Designing a minibinder against 3-hydroxyacyl-CoA dehydrogenase

The target is 3-hydroxyacyl-CoA dehydrogenase from Actinomycetota, possibly a single domain of it.

Target sequence: MTPTRHRASPFHDNVVPLRLPAPLTAVQGTLALDLQPRLDPPAVAGPDLRRRRDVERWAHRFAQAAVEIVGGDRPASQLLRWTSREVQQDLERRAMLVARAGGHNPGVARVQPVRPRVRSVHSCFTAPDVAEVSVHVRYGQRSRAVAARFERRGGRWLCTALEFA

Starting binder sequence: SEELKENIREAIRALREMEAASGGSSSSASRFRSEDIDAFLEKAREKPDFARSLIKNLALVNGNYKEIIEKLEKLL

Every structure and binding effect here is computed rather than measured.

Q: True or false: compared with the starting binder, Leu54Ile/Asn57Ser/Leu58Phe changes predicted binding very little.

A: False; predicted binding improves. In the binder's third helix, Ile54 still rests against target Glu163, Ser57 keeps the hydrogen bond to target Ser134, and Phe58 grazes target Ala145 and Ala165. Binder Asp49 and Arg52 gain salt bridges to target Arg149 and Glu132, though some packing elsewhere is lost. The helix may sit better, but no single mutation can be credited. This candidate becomes the template, the best design so far and the base for further mutations.

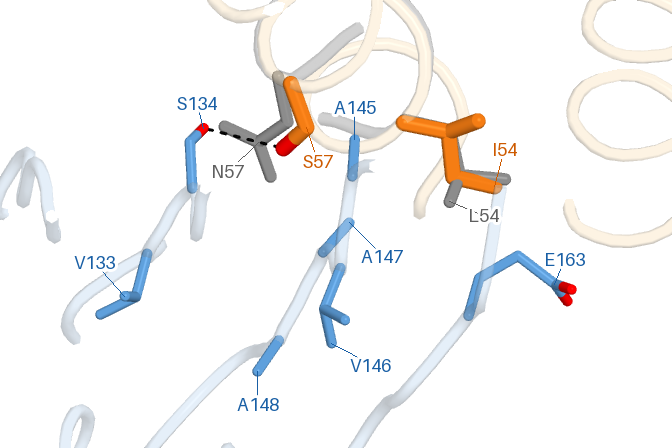
Asn57Ser and Leu54Ile near target Ser134, Ala147 and Glu163, with old side chains gray, new ones orange and target residues blue. Only one of the repeated predictions is pictured each time, with dashes for its possible hydrogen bonds; the text goes by what most predictions agree on, which may be fewer bonds.

Q: With Arg31Met/Phe50Pro/Lys56Arg, is predicted binding tightened or loosened?

A: Greatly loosened, by the look of it, and no reliable complex emerges. Binder Arg31 and Lys56 had little or no contact, whereas Phe50, in the loop before the third helix, lay across target Ala147, Ala148, Arg149, Ala161 and Leu162. Proline probably cannot cover that patch. The template stays.

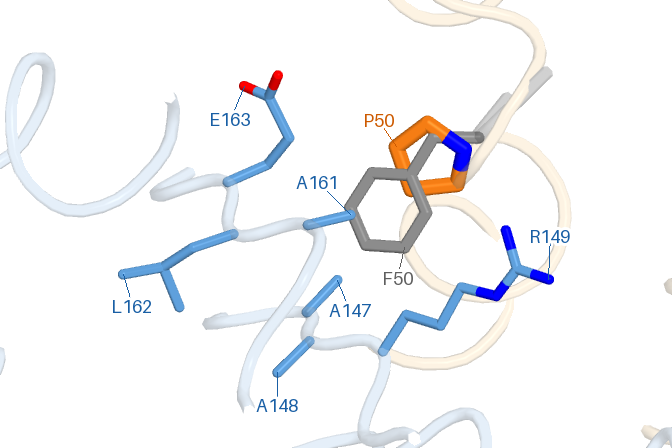
Phe50Pro beside target Ala147, Arg149, Ala161 and Leu162.

Q: Does the Phe40Tyr/Lys47Ala/Ile54Val variant lose predicted affinity?

A: Yes, predicted affinity is lost. Binder Tyr40 and Val54 keep their predecessors' contacts with target Ala165 and Glu163. Ala47, however, gives up the loop lysine's salt bridge to target Glu163 and hydrogen bond to the Leu162 backbone, and binder Lys43 lets go too. Losing these polar links probably explains the drop. The template is unchanged.

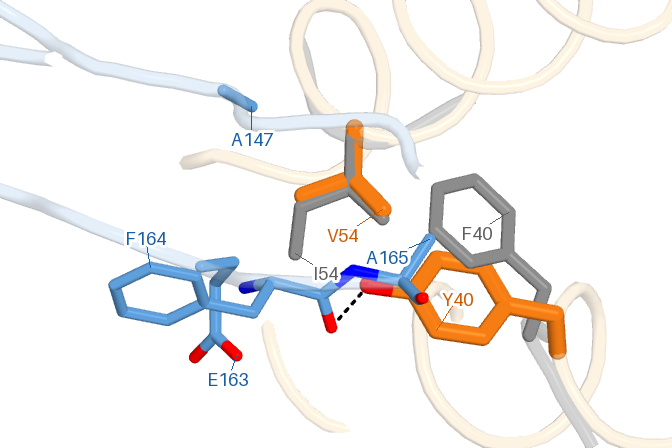
Ile54Val and Phe40Tyr near target Glu163, Phe164 and Ala165.

Q: True or false: Lys43Met/Phe50Leu/Phe58Leu makes little difference to modelled binding.

A: False; modelled binding deteriorates sharply, leaving no trustworthy pose. In the binder's second helix, methionine cannot reproduce Lys43's salt bridge to target Glu163 or its hydrogen bond to the Phe164 backbone. Leucine also offers less surface than either phenylalanine, which likely matters more at the heavily engaged position 50. The candidate is dropped.

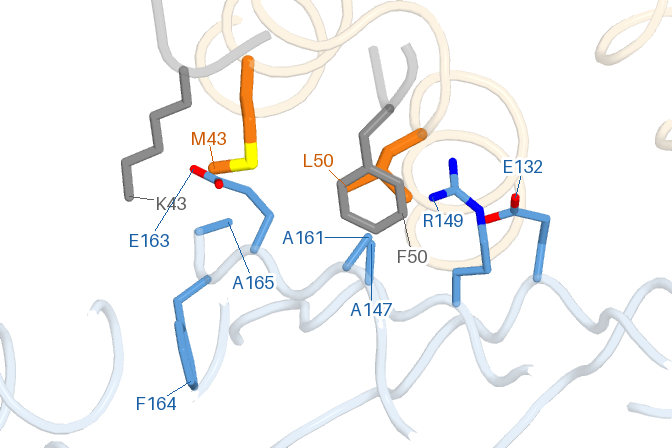
Phe50Leu and Lys43Met near target Arg149, Ala161, Glu163 and Phe164.

Q: Is Asp49Asn/Phe50Val/Val61Asn expected to tighten or loosen binding?

A: The prediction is much looser binding, with no dependable placement. The binder loses the charge that paired with target Arg149 and the ring at position 50. Polar asparagine also replaces Val61, which nestled against target His136, Ser143, Arg144 and Ala145. Any of these could be responsible. The template stands.

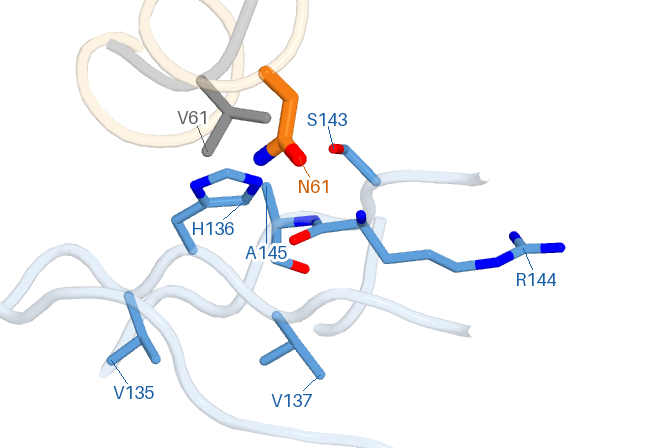
Val61Asn beside target His136, Ser143, Arg144 and Ala145.

Q: Does Arg52Leu/Leu60Ala/Val61Glu cost the binder predicted affinity?

A: Yes, a great deal. Binder Leu52 cannot bridge to target Glu132, although Ala60 still touches target His122. Glu61 leaves valine's patch to hydrogen bond with target Ser120 and the His122 backbone. The pose shifts, and binder Lys43 loses its salt bridge to target Glu163. The new bonds apparently fail to compensate, and the template remains.

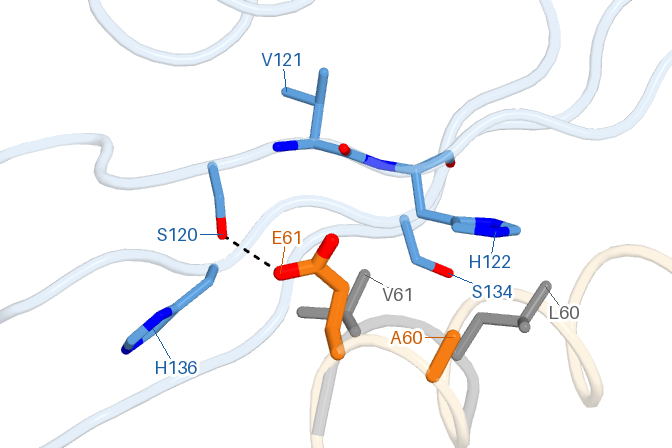
Val61Glu and Leu60Ala near target Ser120, His122 and His136, with the old binder overlaid on the new pose.

Q: True or false: Ser30Glu/Ser53Thr leaves computed binding nearly unchanged.

A: False; computed binding improves. Binder Ser30, in the loop before the second helix, had no lasting contact; glutamate forms a salt bridge with target Arg144 and a hydrogen bond to the Ser143 backbone. In the third helix, Thr53 adds a hydrogen bond to target Glu132 and touches Ala147, plausibly through its extra methyl group. Binder Leu60 also reaches target Ser134 and His136. Either mutation could be helping, and both enter the template.

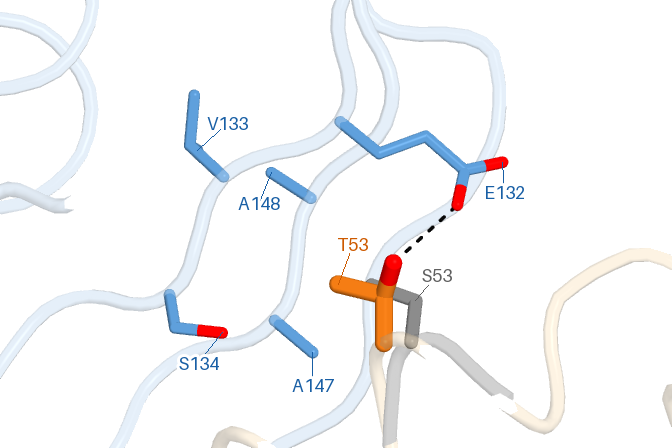
Ser53Thr beside target Glu132, Ser134 and Ala147.

Q: With Asp49Asn/Arg52Phe/Ser57Ala, is modelled binding tighter or looser?

A: Much looser, it appears. Binder Asn49 trades the salt bridge with target Arg149 for a backbone hydrogen bond, and Phe52 abandons target Glu132. Ala57 touches target Ser134 but lacks the hydroxyl to bond with it. Stripping these polar pairings together is the likely cause. The template is kept.

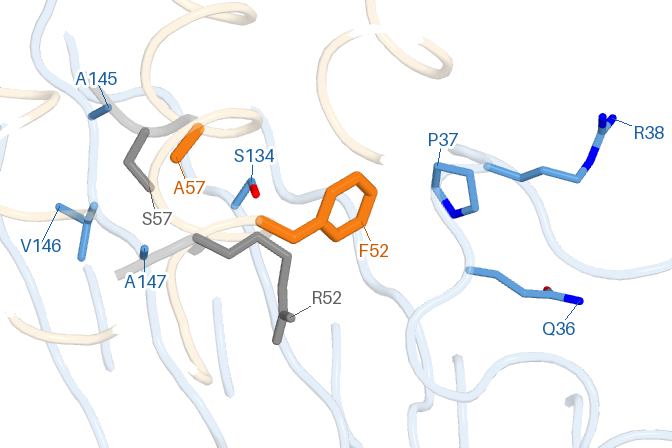
Ser57Ala and Arg52Phe, with target Ser134, Ala145 and Ala147 among the residues drawn.

Q: Is the Glu30Gly/Phe40Met/Lys47Asp variant predicted to lose affinity?

A: Yes, the predicted loss is large, and no convincing complex forms. Glycine removes the binder's acid facing target Arg144, and methionine replaces the ring against target Ala165. Asp47 puts a negative charge where lysine paired with target Glu163, probably turning attraction into repulsion. The candidate is set aside.

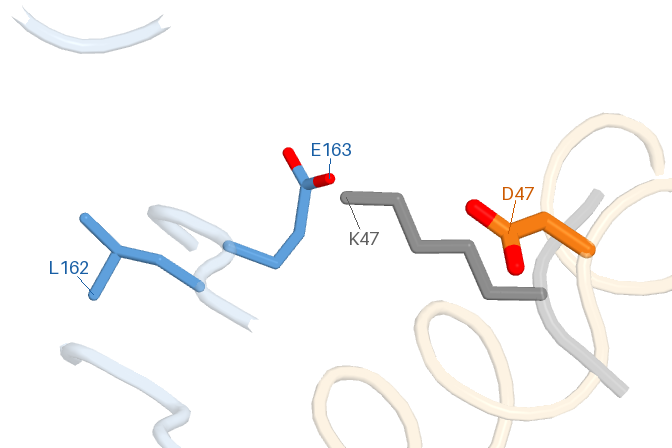
Lys47Asp near target Leu162 and Glu163, with the variant overlaid on the template's pose.

Q: True or false: Ser27Leu/Arg33Ser/Leu41Ile hardly alters predicted binding.

A: False; predicted binding improves. Binder loop residue 27, previously unengaged, now lays a leucine against target His136 and hydrogen bonds through its backbone to target Ser143. Positions 33 and 41 make no persistent contact before or after. Nonpolar cover for the histidine ring is a plausible explanation, though leucine is not tested alone. All three mutations join the template.

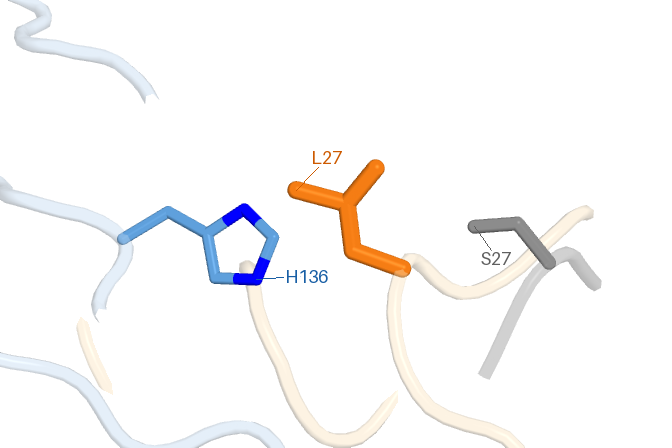
Ser27Leu beside target His136, with the old binder overlaid on the new pose.

Q: Does Ser28Gln/Phe50Tyr/Phe58Leu tighten or loosen computed binding?

A: It seems to loosen it greatly, with no credible pose. Binder Ser28 and Phe58 only brushed target Ser143 and Ala165. Tyrosine keeps the ring at position 50 but adds a hydroxyl, which the snug site around target Ala161 may not accommodate. The accompanying mutations leave that uncertain. The template holds.

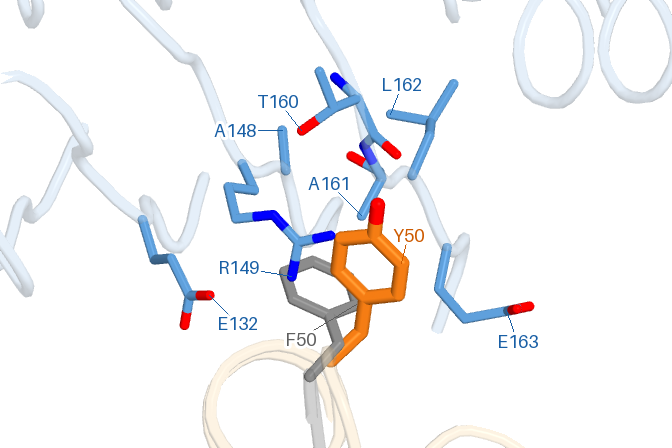
Phe50Tyr near target Glu132, Arg149 and Ala161, with the variant overlaid on the template's pose.

Q: Does Glu30Met/Phe58Tyr/Leu60Val reduce predicted affinity?

A: Yes, severely. Binder Met30 forfeits the salt bridges that glutamate makes in the current template to target Arg142 and Arg144. The shorter Val60 no longer reaches target His122, Ser134 or His136, and binder Leu27 also leaves His136. Tyr58 sits more closely against target Ala165, apparently too little to compensate. Nothing is carried forward.

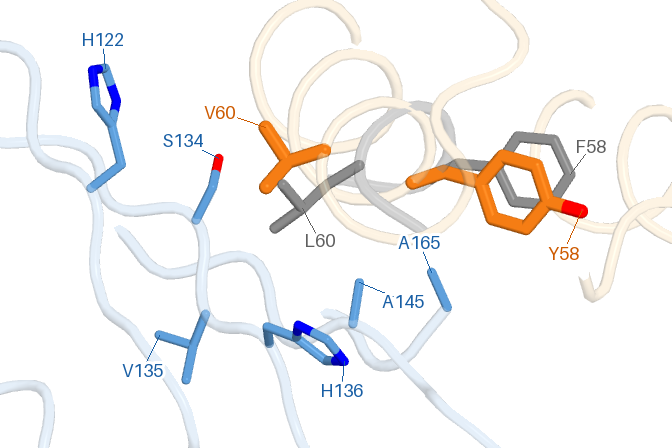
Leu60Val and Phe58Tyr near target His122, Ser134, His136 and Ala165.

Q: True or false: Phe50Ile/Lys56Thr has little effect on modelled binding.

A: False; modelled binding deteriorates greatly. Binder Ile50 retains target Arg149 and Ala161 but loses Glu132, Ala147, Ala148 and Leu162. Position 56 merely skims the target with either side chain. This suggests that position 50 needs phenylalanine's broad, flat shape as well as its hydrophobicity. The template stays.

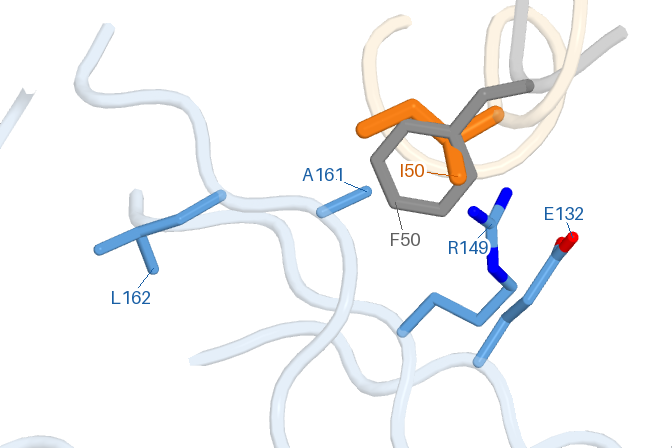
Phe50Ile near target Glu132, Arg149, Ala161 and Leu162, with the old binder overlaid on the new pose.

Q: With Lys47His/Arg52Leu/Lys56Leu, is predicted binding tightened or loosened?

A: Considerably loosened, by the look of it. Binder His47 hydrogen bonds to target Glu163, but lysine's salt bridge and its bond to the Leu162 backbone disappear. Leu52 loses target Glu132, while Leu56 stays marginal. Histidine is mostly neutral and leucine uncharged, so both target glutamates lose a positive partner, a likely reason for the fall. The candidate is dropped.

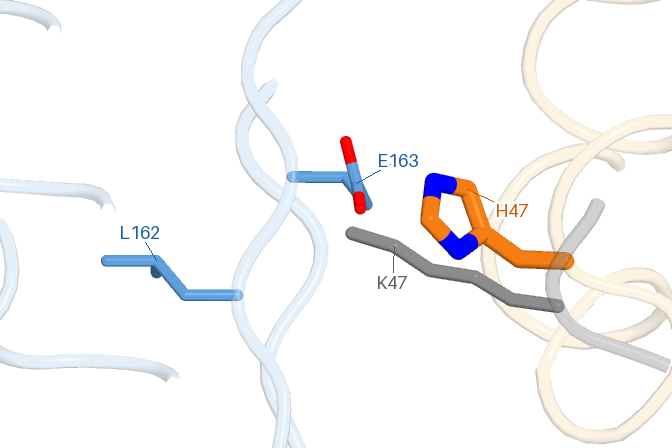
Lys47His beside target Leu162 and Glu163.

Q: Does the Ala29Ser/Asn62Phe variant lose computed affinity?

A: No, computed affinity is roughly preserved. Binder loop position 29 stays clear of the target. Phe62, in the third helix, newly leans on target Ser143 and Arg144, but binder Phe40, Phe50 and Thr53 each shed some packing. Gains and losses may cancel, and the template is retained.

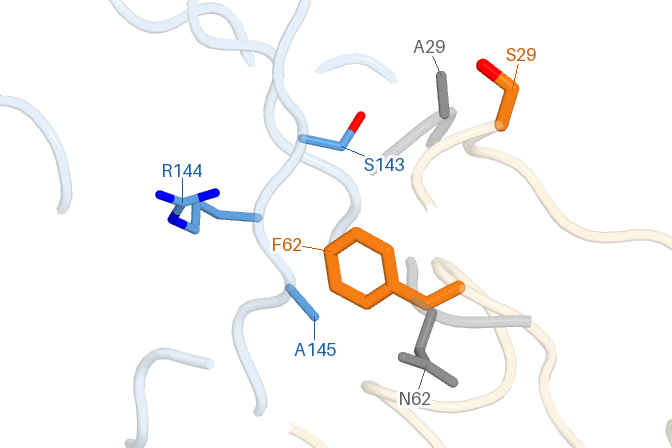
Asn62Phe and Ala29Ser near target Ser143, Arg144 and Ala145.

Q: True or false: Ser28Tyr/Lys43Tyr/Thr53Lys changes predicted binding very little.

A: False; predicted binding deteriorates badly, and the binder finds no reliable position. Tyr28 adds bulk near target Ser143, and Tyr43 removes a charge paired with target Glu163. Lys53 could in principle attract target Glu132, but may be too long for threonine's place beside Ala147. Their effects cannot be separated. The template stands.

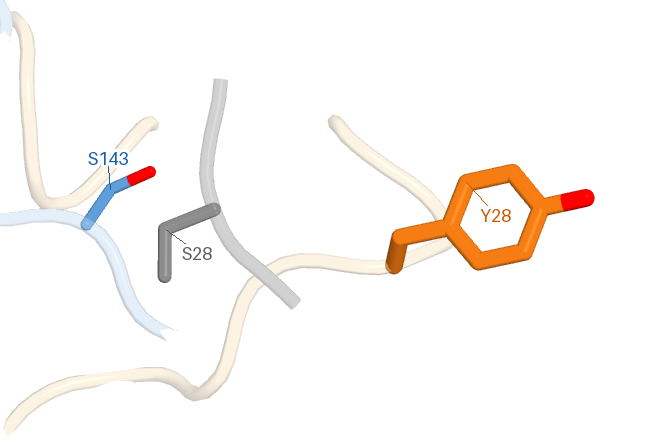
Ser28Tyr near target Ser143, with the variant overlaid on the template's pose.

Q: With Ser28Leu/Glu30Phe/Ile54Met, does modelled binding tighten or loosen?

A: It appears to loosen. Binder Met54 still meets target Glu163, but Leu28 makes no lasting contact and Phe30 gives up the salt bridges to target Arg142 and Arg144. Binder Leu27 also slips off target His136. As with glycine and methionine at position 30, the missing negative charge is a likely contributor. The template remains.

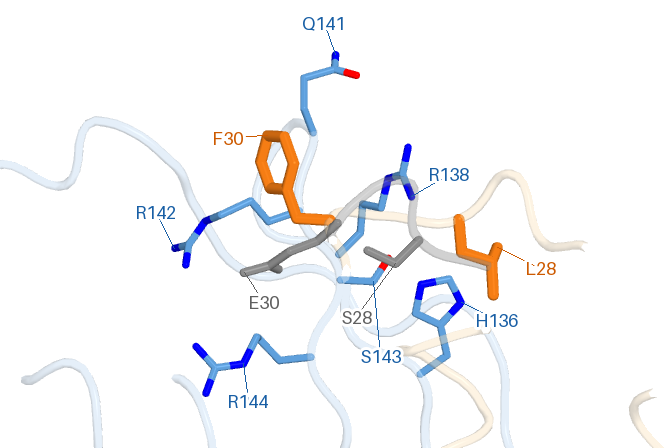
Glu30Phe and Ser28Leu near target His136, Arg142, Ser143 and Arg144.

Q: Does the Asn7Gln/Asp36Glu variant lose predicted affinity?

A: No, predicted affinity is about the same. These conservative mutations lengthen side chains in the binder's first and second helices, and neither position has a stable target contact before or after. The template is unchanged.

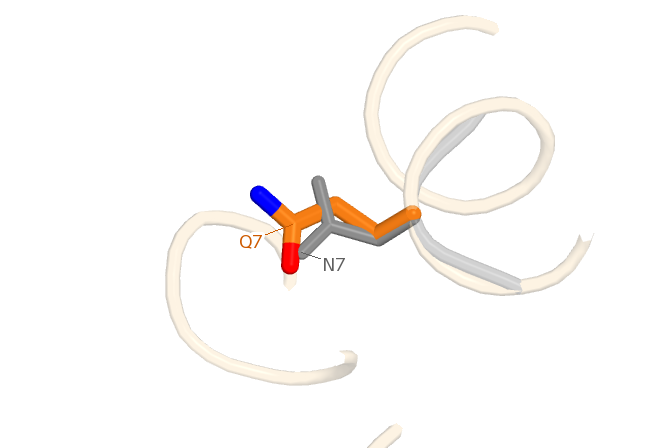
Asn7Gln, with the old binder overlaid on the new pose and no target residue close enough to draw.

Q: Which design comes out best?

A: The template carrying Ser27Leu/Ser30Glu/Arg33Ser/Leu41Ile/Ser53Thr/Leu54Ile/Asn57Ser/Leu58Phe. It is predicted to bind far better than the starting binder, and its interface is modelled with confidence.

Final binder sequence: SEELKENIREAIRALREMEAASGGSSLSAERFSSEDIDAFIEKAREKPDFARTIIKSFALVNGNYKEIIEKLEKLL

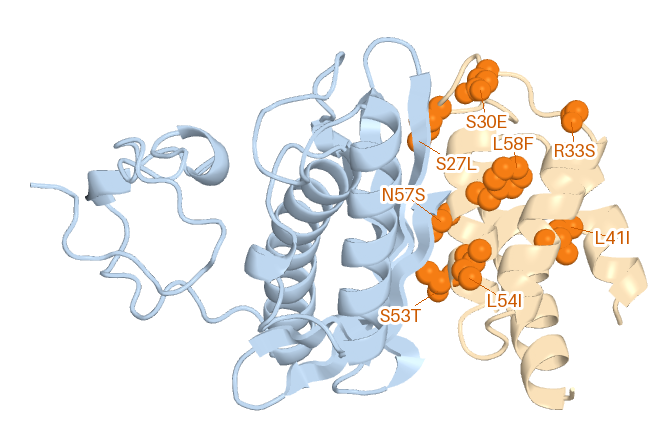
The whole final complex, with the target pale blue, the binder pale orange and side chains that differ from the start as orange spheres.

Q: What does this target want from a binder?

A: The predictions favor close packing across the target's strands, supported by complementary charges. Because mutations come in groups, individual preferences are inferences. Binder Phe50 appears central, covering target Ala147 to Arg149, Ala161 and Leu162. Every candidate replacing it, whether with proline, leucine, valine, isoleucine or tyrosine, fares far worse.

The favored charges are binder Lys43 and Lys47 facing target Glu163, Arg52 facing target Glu132, Asp49 facing target Arg149, and Glu30 facing target Arg142 and Arg144. Small hydroxyl side chains suit binder positions 53 and 57, bonding to target Glu132 and Ser134. Nonpolar residues complete the surface: binder Leu27 and Leu60 against target His136, Val61 against target Ala145, Ile54 against target Glu163, and Phe40, with a light touch from Phe58, against target Ala165.

The predictions argue against neutralizing or reversing the paired charges, shortening binder Leu60, making Val61 polar, or replacing Phe50, even with a close chemical relative.